Interviewer: What surface does this nanobody cover on its target, an FkbM family methyltransferase from Streptosporangiaceae?
The target sequence is: MTPGVALRSAVAGAMPLRWFGALIRAVYPRLDAELARAAEFVPRGGTAVDVGVWYGPWTAALRRLGCSVVAVEANPRLAALAAAAFPDVRVVSAAASDASGTARLWLPPGGRGAEATASLVHEAGEPVEVRTVTIDELGLSDVRFMKVDVEGHELAALRGAERTVRRDRPLLLVELETRHQDIALVIDLLAGWGYSGSVLTEGRWVPLERFDLAAHQAERAAEVARGFIPRLLRPGEEYVNMVLFRPRP
The starting nanobody is: QVQLVESGGGSVQAGGSLRLSCAASGVTSSIVRMGWFRQAPGKQREFVAAIIVSRGSTYYADSVKGRFTITRDNAKNTMYLQMDSLKPEDTAVYYCNALVYLGRKQFSYYWGQGTQVTVSS

Computed backbone of the complex, before any changes:
């Protein structure tokens, strides 16, 4: 190991997570297309559930929109950070799943430097045991919005929310990535619950029936594997992975 | 790619001042934060100061707060660190850093090669 490599790893973890979290909450709303437009579609009031909180940019936005927020985060360090950043928010430190119990979660490898780089989401890490819960067991009421972004575990999280979703008919914003899972299973589940999906592309919400999400992601898979910079810096290039599901009338 | 070039380091007596500059070039439109880190001999590299590009909000390590000021020239992709009331314990190699957003919750950061600051008693 060279001295330069060891020093970069230590420095990469030197910025306190609370300040990195504050940075993300300040800048990410401008960088994320759906979040930048949350005020246009998120219902005001009632309960909003943020599943897969990360550094809390959605939690922060939902609070500003007047929602009572419940945050569910599987990574214990991020859950603790969210609890500290949002003392008025119920933070559940668990993985949202189809049953309560325990599961293994692979955290990013290394020290605080590894935590500062967003690319660690897809790398092998050190396993930790975490609780699992269902959304249904949380005793929620008047749920008007739910964001589900749990890196390929969306199907299980949604199955565990069936009673809540059928009862309250919230808007659902769901991350669907073909590299993580068979996205048709999620789409079919939600269609069976009476939901239809739309994606935000080129500034407009387009029905999922008119946007081939799987082909869109397949065409960009090699470039995604090398990083997003070339694609995000070219005019007219975008990468779509969030689907807004609305209950059908 | 982003390239960062530091300048303005040097030697100064305790109580003196220096101004560091960091010029960013290359694909700079995705930079979300610029900042300074420093490394004294035999110690770990530590955070000094940062500025958020979009809002101008600043953050400082406790050891430099009130003495150092980070600013950015909006037109030039250049960040500055004004260092006043320098102390011998500020002696270090100072590194410019940029945090770059890659899309979809992915970030990376880039480092300059460093500039030496030496503060003598």

Designer: It covers a largely hydrophobic stretch near the target's N-terminus, including M15, W19, F20, L23, I24, Y28 and L31. Its CDR3 also reaches the target's W54, D149, F228 and Y239. Nanobody positions are numbered straight along the chain. All structures and binding effects here are computed by a model, not measured.

Interviewer: What comes of L to Y at position 99 with V to L at position 100?

Designer: The variant scores far below the starting design. In CDR3, L99 rests against the target's F20, while V100 has no stable contact. Tyrosine may be too bulky there, but the model cannot place the variant reliably, and either substitution could be responsible.

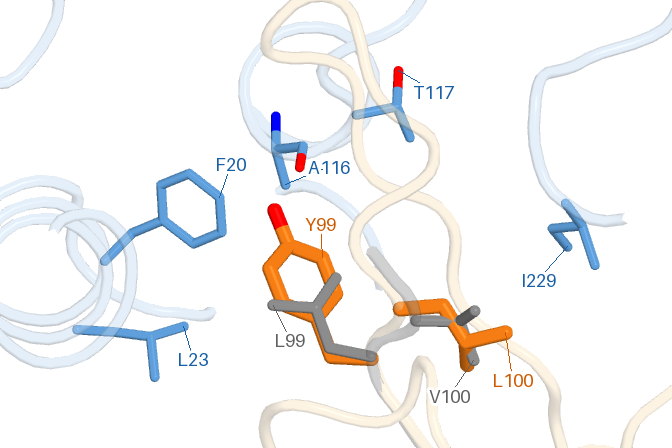
L to Y at position 99 and V to L at position 100 near target F20 and L23, with old side chains gray, new ones orange and target residues blue. Here and below, any dashes link polar atoms that lie close in one sampled model; the text follows the consensus of the predictions, so the two can differ.

Interviewer: And G to F at position 103, also in CDR3?

Designer: The predicted effect is strongly negative. G103 makes no lasting contact, and with phenylalanine no dependable complex emerges. A large ring may crowd the loop or restrict a turn that glycine allows.

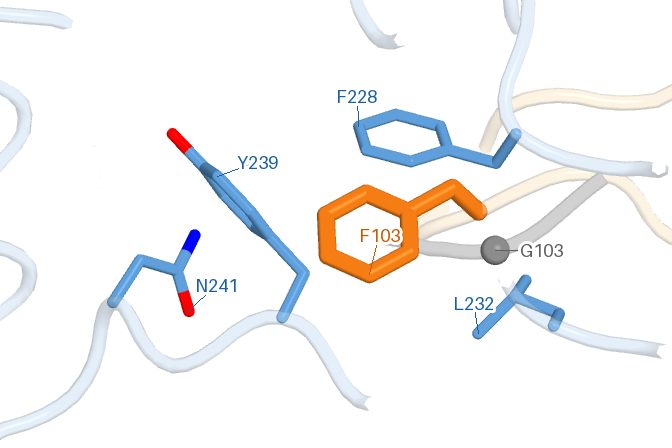
G to F at position 103, with target F228, L232, Y239 and N241.

Interviewer: What about S to F at position 54 with G to A at position 103?

Designer: This variant is more likely to bind, by the model, and becomes the current lead. In CDR2, S54 only grazes the target's V27 and R30, whereas F54 lies against both, plausibly covering the valine and the arginine's hydrocarbon stem. A103 just brushes the target's L233.

The nanobody also shifts. Its V32 meets target L31, R104 trades target Y239 for M242, and K105 replaces packing on target Y28 with a backbone hydrogen bond to it. The gain belongs to the pair of substitutions.

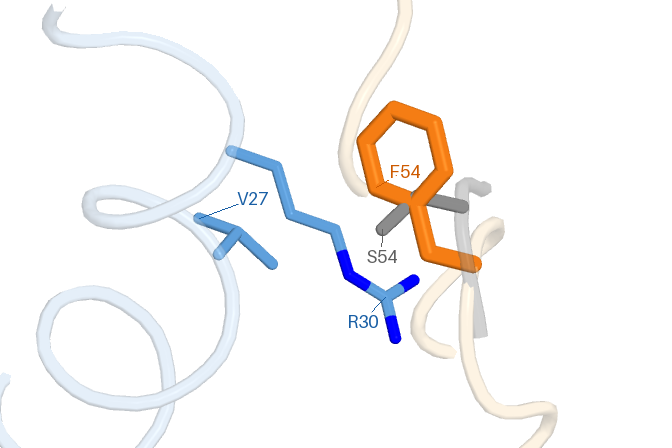
S to F at position 54, with target V27 and R30.

Interviewer: On that lead, how does Y to I at position 101 fare?

Designer: It scores far below the current lead. Y101 in CDR3 leans on the target's L31, and the isoleucine variant has no trustworthy placement. Hydrophobicity alone seems insufficient, so the ring's reach or flat shape may matter.

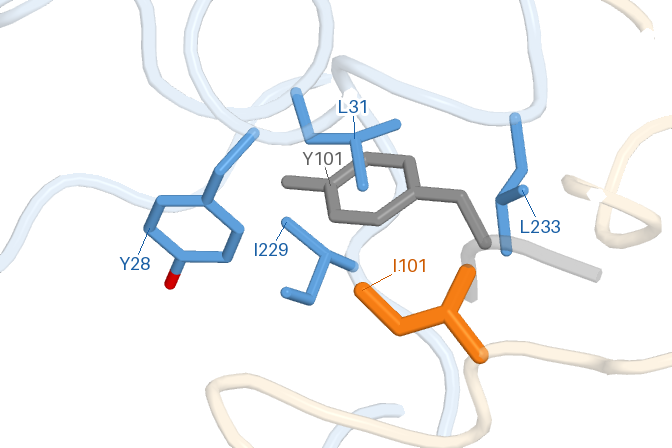
Y to I at position 101, with target Y28, L31, I229 and L233.

Interviewer: Suppose Y to S at position 59 comes with F to G at position 107.

Designer: The model makes that much less likely to bind. Y59, beside CDR2, covers the target's M15 and W19, and F107 in CDR3 sits among its I24, Y28, L31 and W54. Removing both rings probably strips away much hydrophobic contact, and the binding arrangement becomes uncertain.

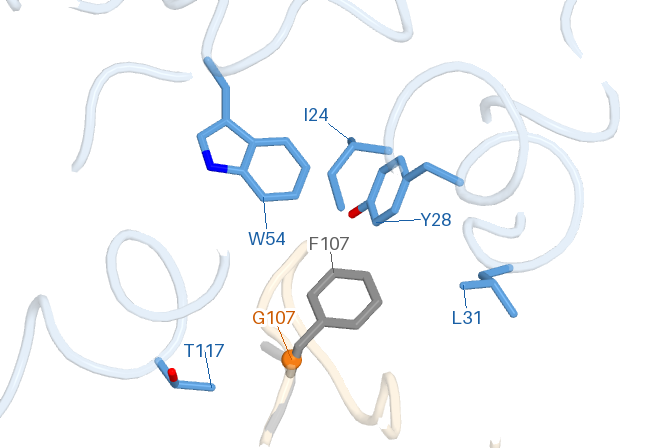
F to G at position 107, with target I24, Y28, L31 and W54.

Interviewer: What does Y to F at position 109 do?

Designer: Its predicted effect is negative. Y109 in CDR3 contacts the target's R8 and A12, while F109 lies against V11 and A14. As the nanobody moves, its R55 loses target A26 and its Y59 loses target M15. The hydroxyl may help maintain the earlier seating, although no hydrogen bond accounts for this.

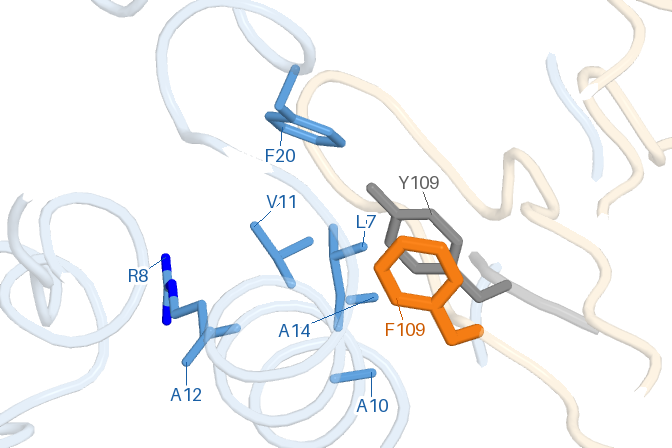
Y to F at position 109, with target R8, V11, A12 and A14.

Interviewer: Take I to T at position 52 and F to I at position 54, both in CDR2.

Designer: Together they score far below the current lead. I52 touches the target's L23, and F54 covers its V27 and R30. Both replacements are smaller and threonine is more polar, which may weaken the packing along this helix, but the model offers no reliable complex to inspect.

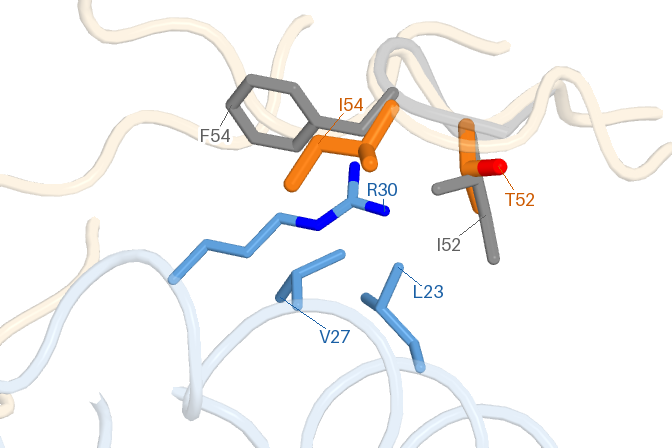
I to T at position 52 and F to I at position 54, with target L23, V27 and R30.

Interviewer: How about R to L at position 33 with R to N at position 104?

Designer: That variant is less likely to bind, by the model. In CDR1, L33 keeps the arginine's contact with target L23 and adds M15. In CDR3, R104 forms salt bridges with the target's D149 and E175, hydrogen bonds to N241 and touches M242, whereas N104 only rests on Y239.

The nanobody repositions, bringing A103 against target R231, while K105 loses target Y28 and W54, and Y59 loses target M15. Those losses may outweigh the gains, but neither substitution is isolated.

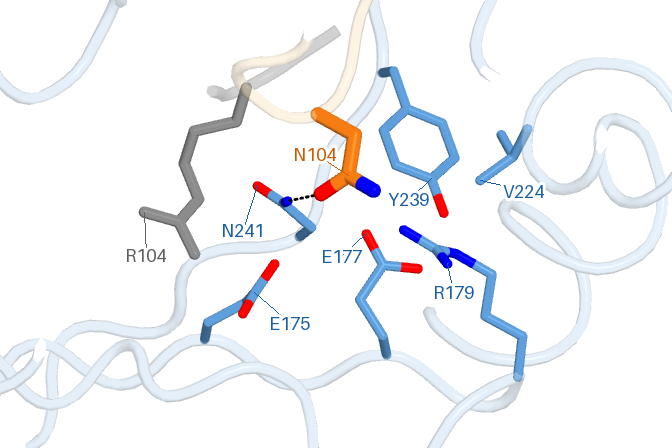
R to N at position 104, with target E175, Y239 and N241.

Interviewer: And R to V at position 104 with Y to R at position 109?

Designer: Here the predicted effect is strongly negative. Valine cannot make R104's salt bridges, and the new arginine puts a positive charge where Y109 meets the target's R8 and A12. Repulsion is conceivable, but with no credible placement the cause stays open.

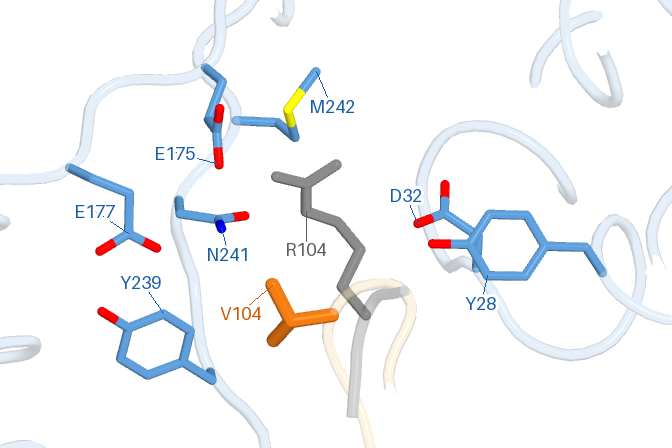
R to V at position 104, with target E175, Y239, N241 and M242.

Interviewer: What if L to Y at position 99 is paired with Y to K at position 101?

Designer: The pair scores far below the current lead, and the model settles on no convincing complex. L99 and Y101 contact the target's F20 and L31, respectively. These nonpolar partners may poorly accommodate a larger ring at the first site or a charge at the second.

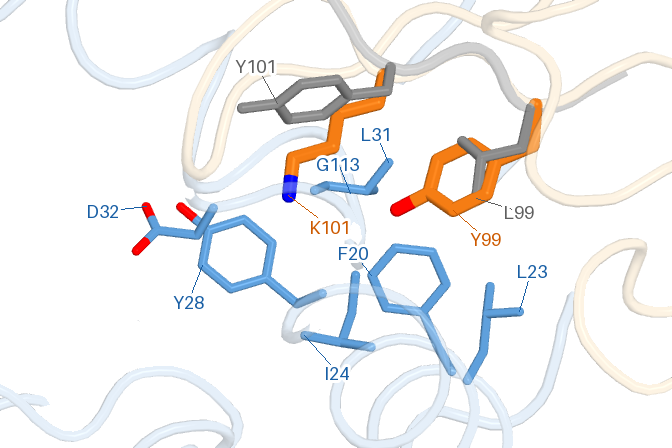
L to Y at position 99 and Y to K at position 101, with target F20, L23, Y28 and L31.

Interviewer: What follows from V to A at position 27 with R to H at position 104?

Designer: By the model, it is far less likely to bind. The nanobody's V27, in CDR1, touches the target's P235, and alanine offers less surface. Histidine is shorter than arginine and mostly uncharged, so it probably cannot keep the same salt bridges. The complex is too uncertain to tell which matters.

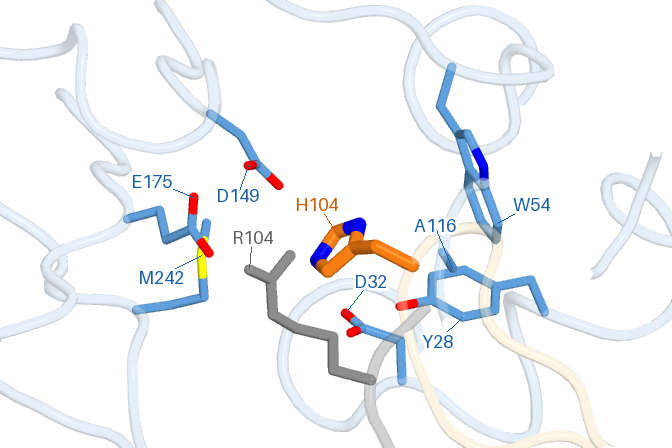
R to H at position 104, with target D32, D149, E175 and M242.

Interviewer: What about R to A at position 33 alone?

Designer: The predicted effect is positive, and this becomes the current lead, retaining F54 and A103. Alanine still touches the target's L23, as arginine does, and a shift brings the nanobody's V27 against target L232. Removing a long, charged side chain from a nonpolar patch plausibly lets the surfaces fit better.

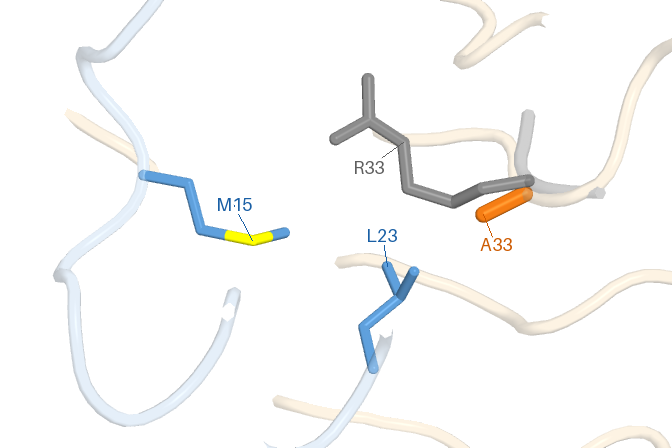
R to A at position 33, with target M15 and L23.

Interviewer: How do S to P at position 29 and F to E at position 54 compare?

Designer: They score about level with the current lead, which stays in place. Position 29, in CDR1, has no consistent contact either way. E54 exchanges the ring's packing on target A26, V27 and R30 for a salt bridge with R30. In the shifted complex, Y59 gains target A26, while the nanobody's V27, F37 and F47 lose target L232, A14 and M15, respectively. Charge pairing may compensate for lost packing.

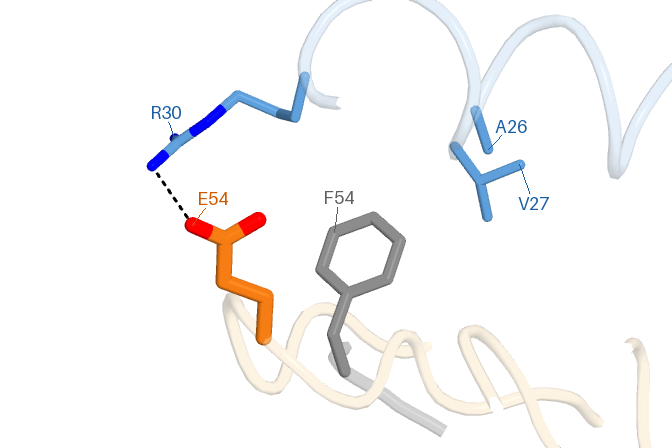
F to E at position 54, with target A26, V27 and R30.

Interviewer: And Y to D at position 59 with F to Y at position 107?

Designer: That variant falls far below the current lead. D59 keeps the target's W19 but loses A22, and Y107 keeps its I24 and W54 but loses Y28 and L31. The nanobody moves, gaining a contact from A50 to target W19 but losing others, including R104's hydrogen bond to target N241. Both substitutions add polarity against hydrophobic surfaces, a likely cost.

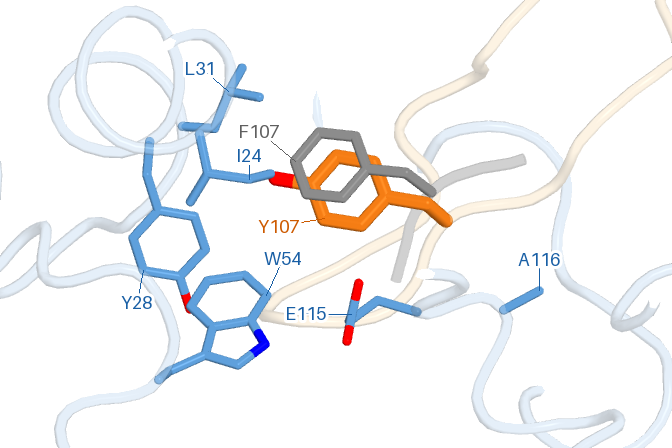
F to Y at position 107, with target I24, Y28, L31 and W54.

Interviewer: What happens with K to Y at position 105?

Designer: The predicted effect is large and negative. K105 in CDR3 has a salt bridge to the target's D149, a backbone hydrogen bond to Y28, and packing on W54 and A116. Tyrosine touches Y28 and W54 and hydrogen bonds to D149, but loses the salt bridge and backbone bond. The nanobody's V27, A33 and F47 also lose contacts as it shifts. This acidic site appears to favor a positive charge.

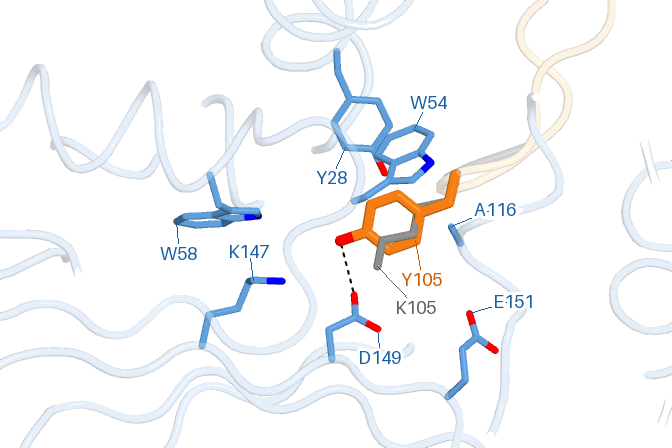
K to Y at position 105, with target Y28, W54, D149 and E151.

Interviewer: What about R to N at position 55 with R to P at position 104?

Designer: The model finds this far more likely to bind, making it the current lead. In CDR2, N55 gives up the arginine's contact with target A26. In the previous lead, R104 has a salt bridge to target D32, a hydrogen bond to N241 and packing on M242, whereas P104 sits against Y239 and N241.

The contacts alone do not explain such a gain. Proline may hold CDR3 in a favorable shape, which asparagine, valine and histidine would not enforce, but position 55 could also contribute. Evidently the arginine's salt bridges are dispensable in this combination.

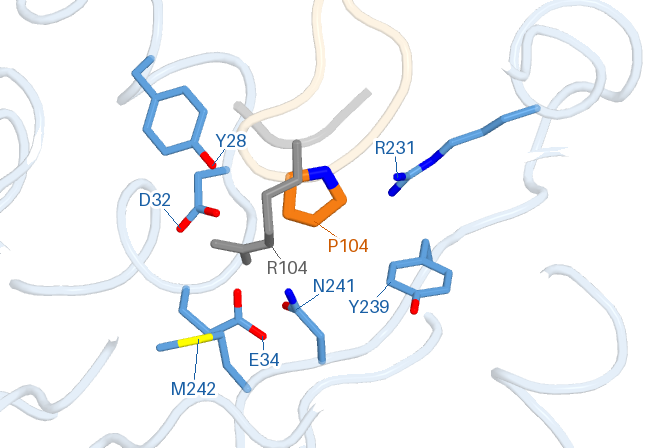
R to P at position 104, with target D32, Y239, N241 and M242.

Interviewer: Which design is best overall?

Designer: That last variant, carrying A33, F54, N55, A103 and P104. It scores far above the start, with a confidently predicted interface.
Its sequence is: QVQLVESGGGSVQAGGSLRLSCAASGVTSSIVAMGWFRQAPGKQREFVAAIIVFNGSTYYADSVKGRFTITRDNAKNTMYLQMDSLKPEDTAVYYCNALVYLAPKQFSYYWGQGTQVTVSS

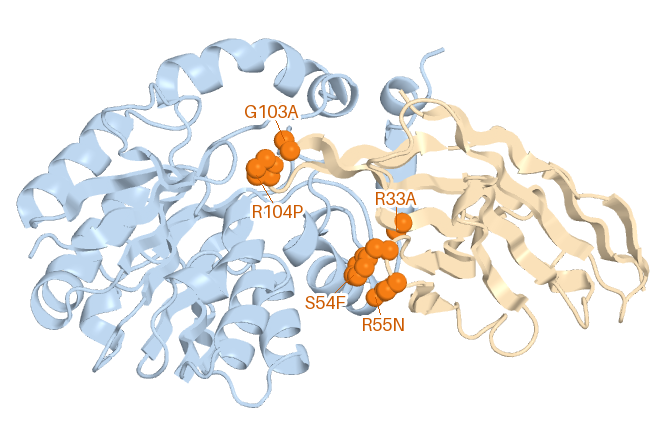
The whole final complex, with the target pale blue, the nanobody pale orange and side chains that differ from the start as orange spheres.

Interviewer: What does this target want from a binder?

Designer: The predictions favor hydrophobic coverage of its N-terminal region. The nanobody's F47 and Y59 cover target M15 and W19, I52 meets L23, L99 meets F20, and Y101 meets L31. Its F107 fits among target I24, Y28, L31 and W54. Position 54 suits phenylalanine against target V27 and R30, though glutamate scores comparably alongside P29.

They also favor lysine at position 105, finally paired with target D149 and E151, alanine at 33, and tyrosine over phenylalanine at 109. L102 covers target G227 to I229, and the best design follows it with compact A103 and P104, accompanied by N55.

The predictions argue against a bulky ring at 103, isoleucine at 101 and tyrosine at 105. From paired substitutions only, they also discourage tyrosine at 99 and smaller or more polar side chains at 52, 59 and 107.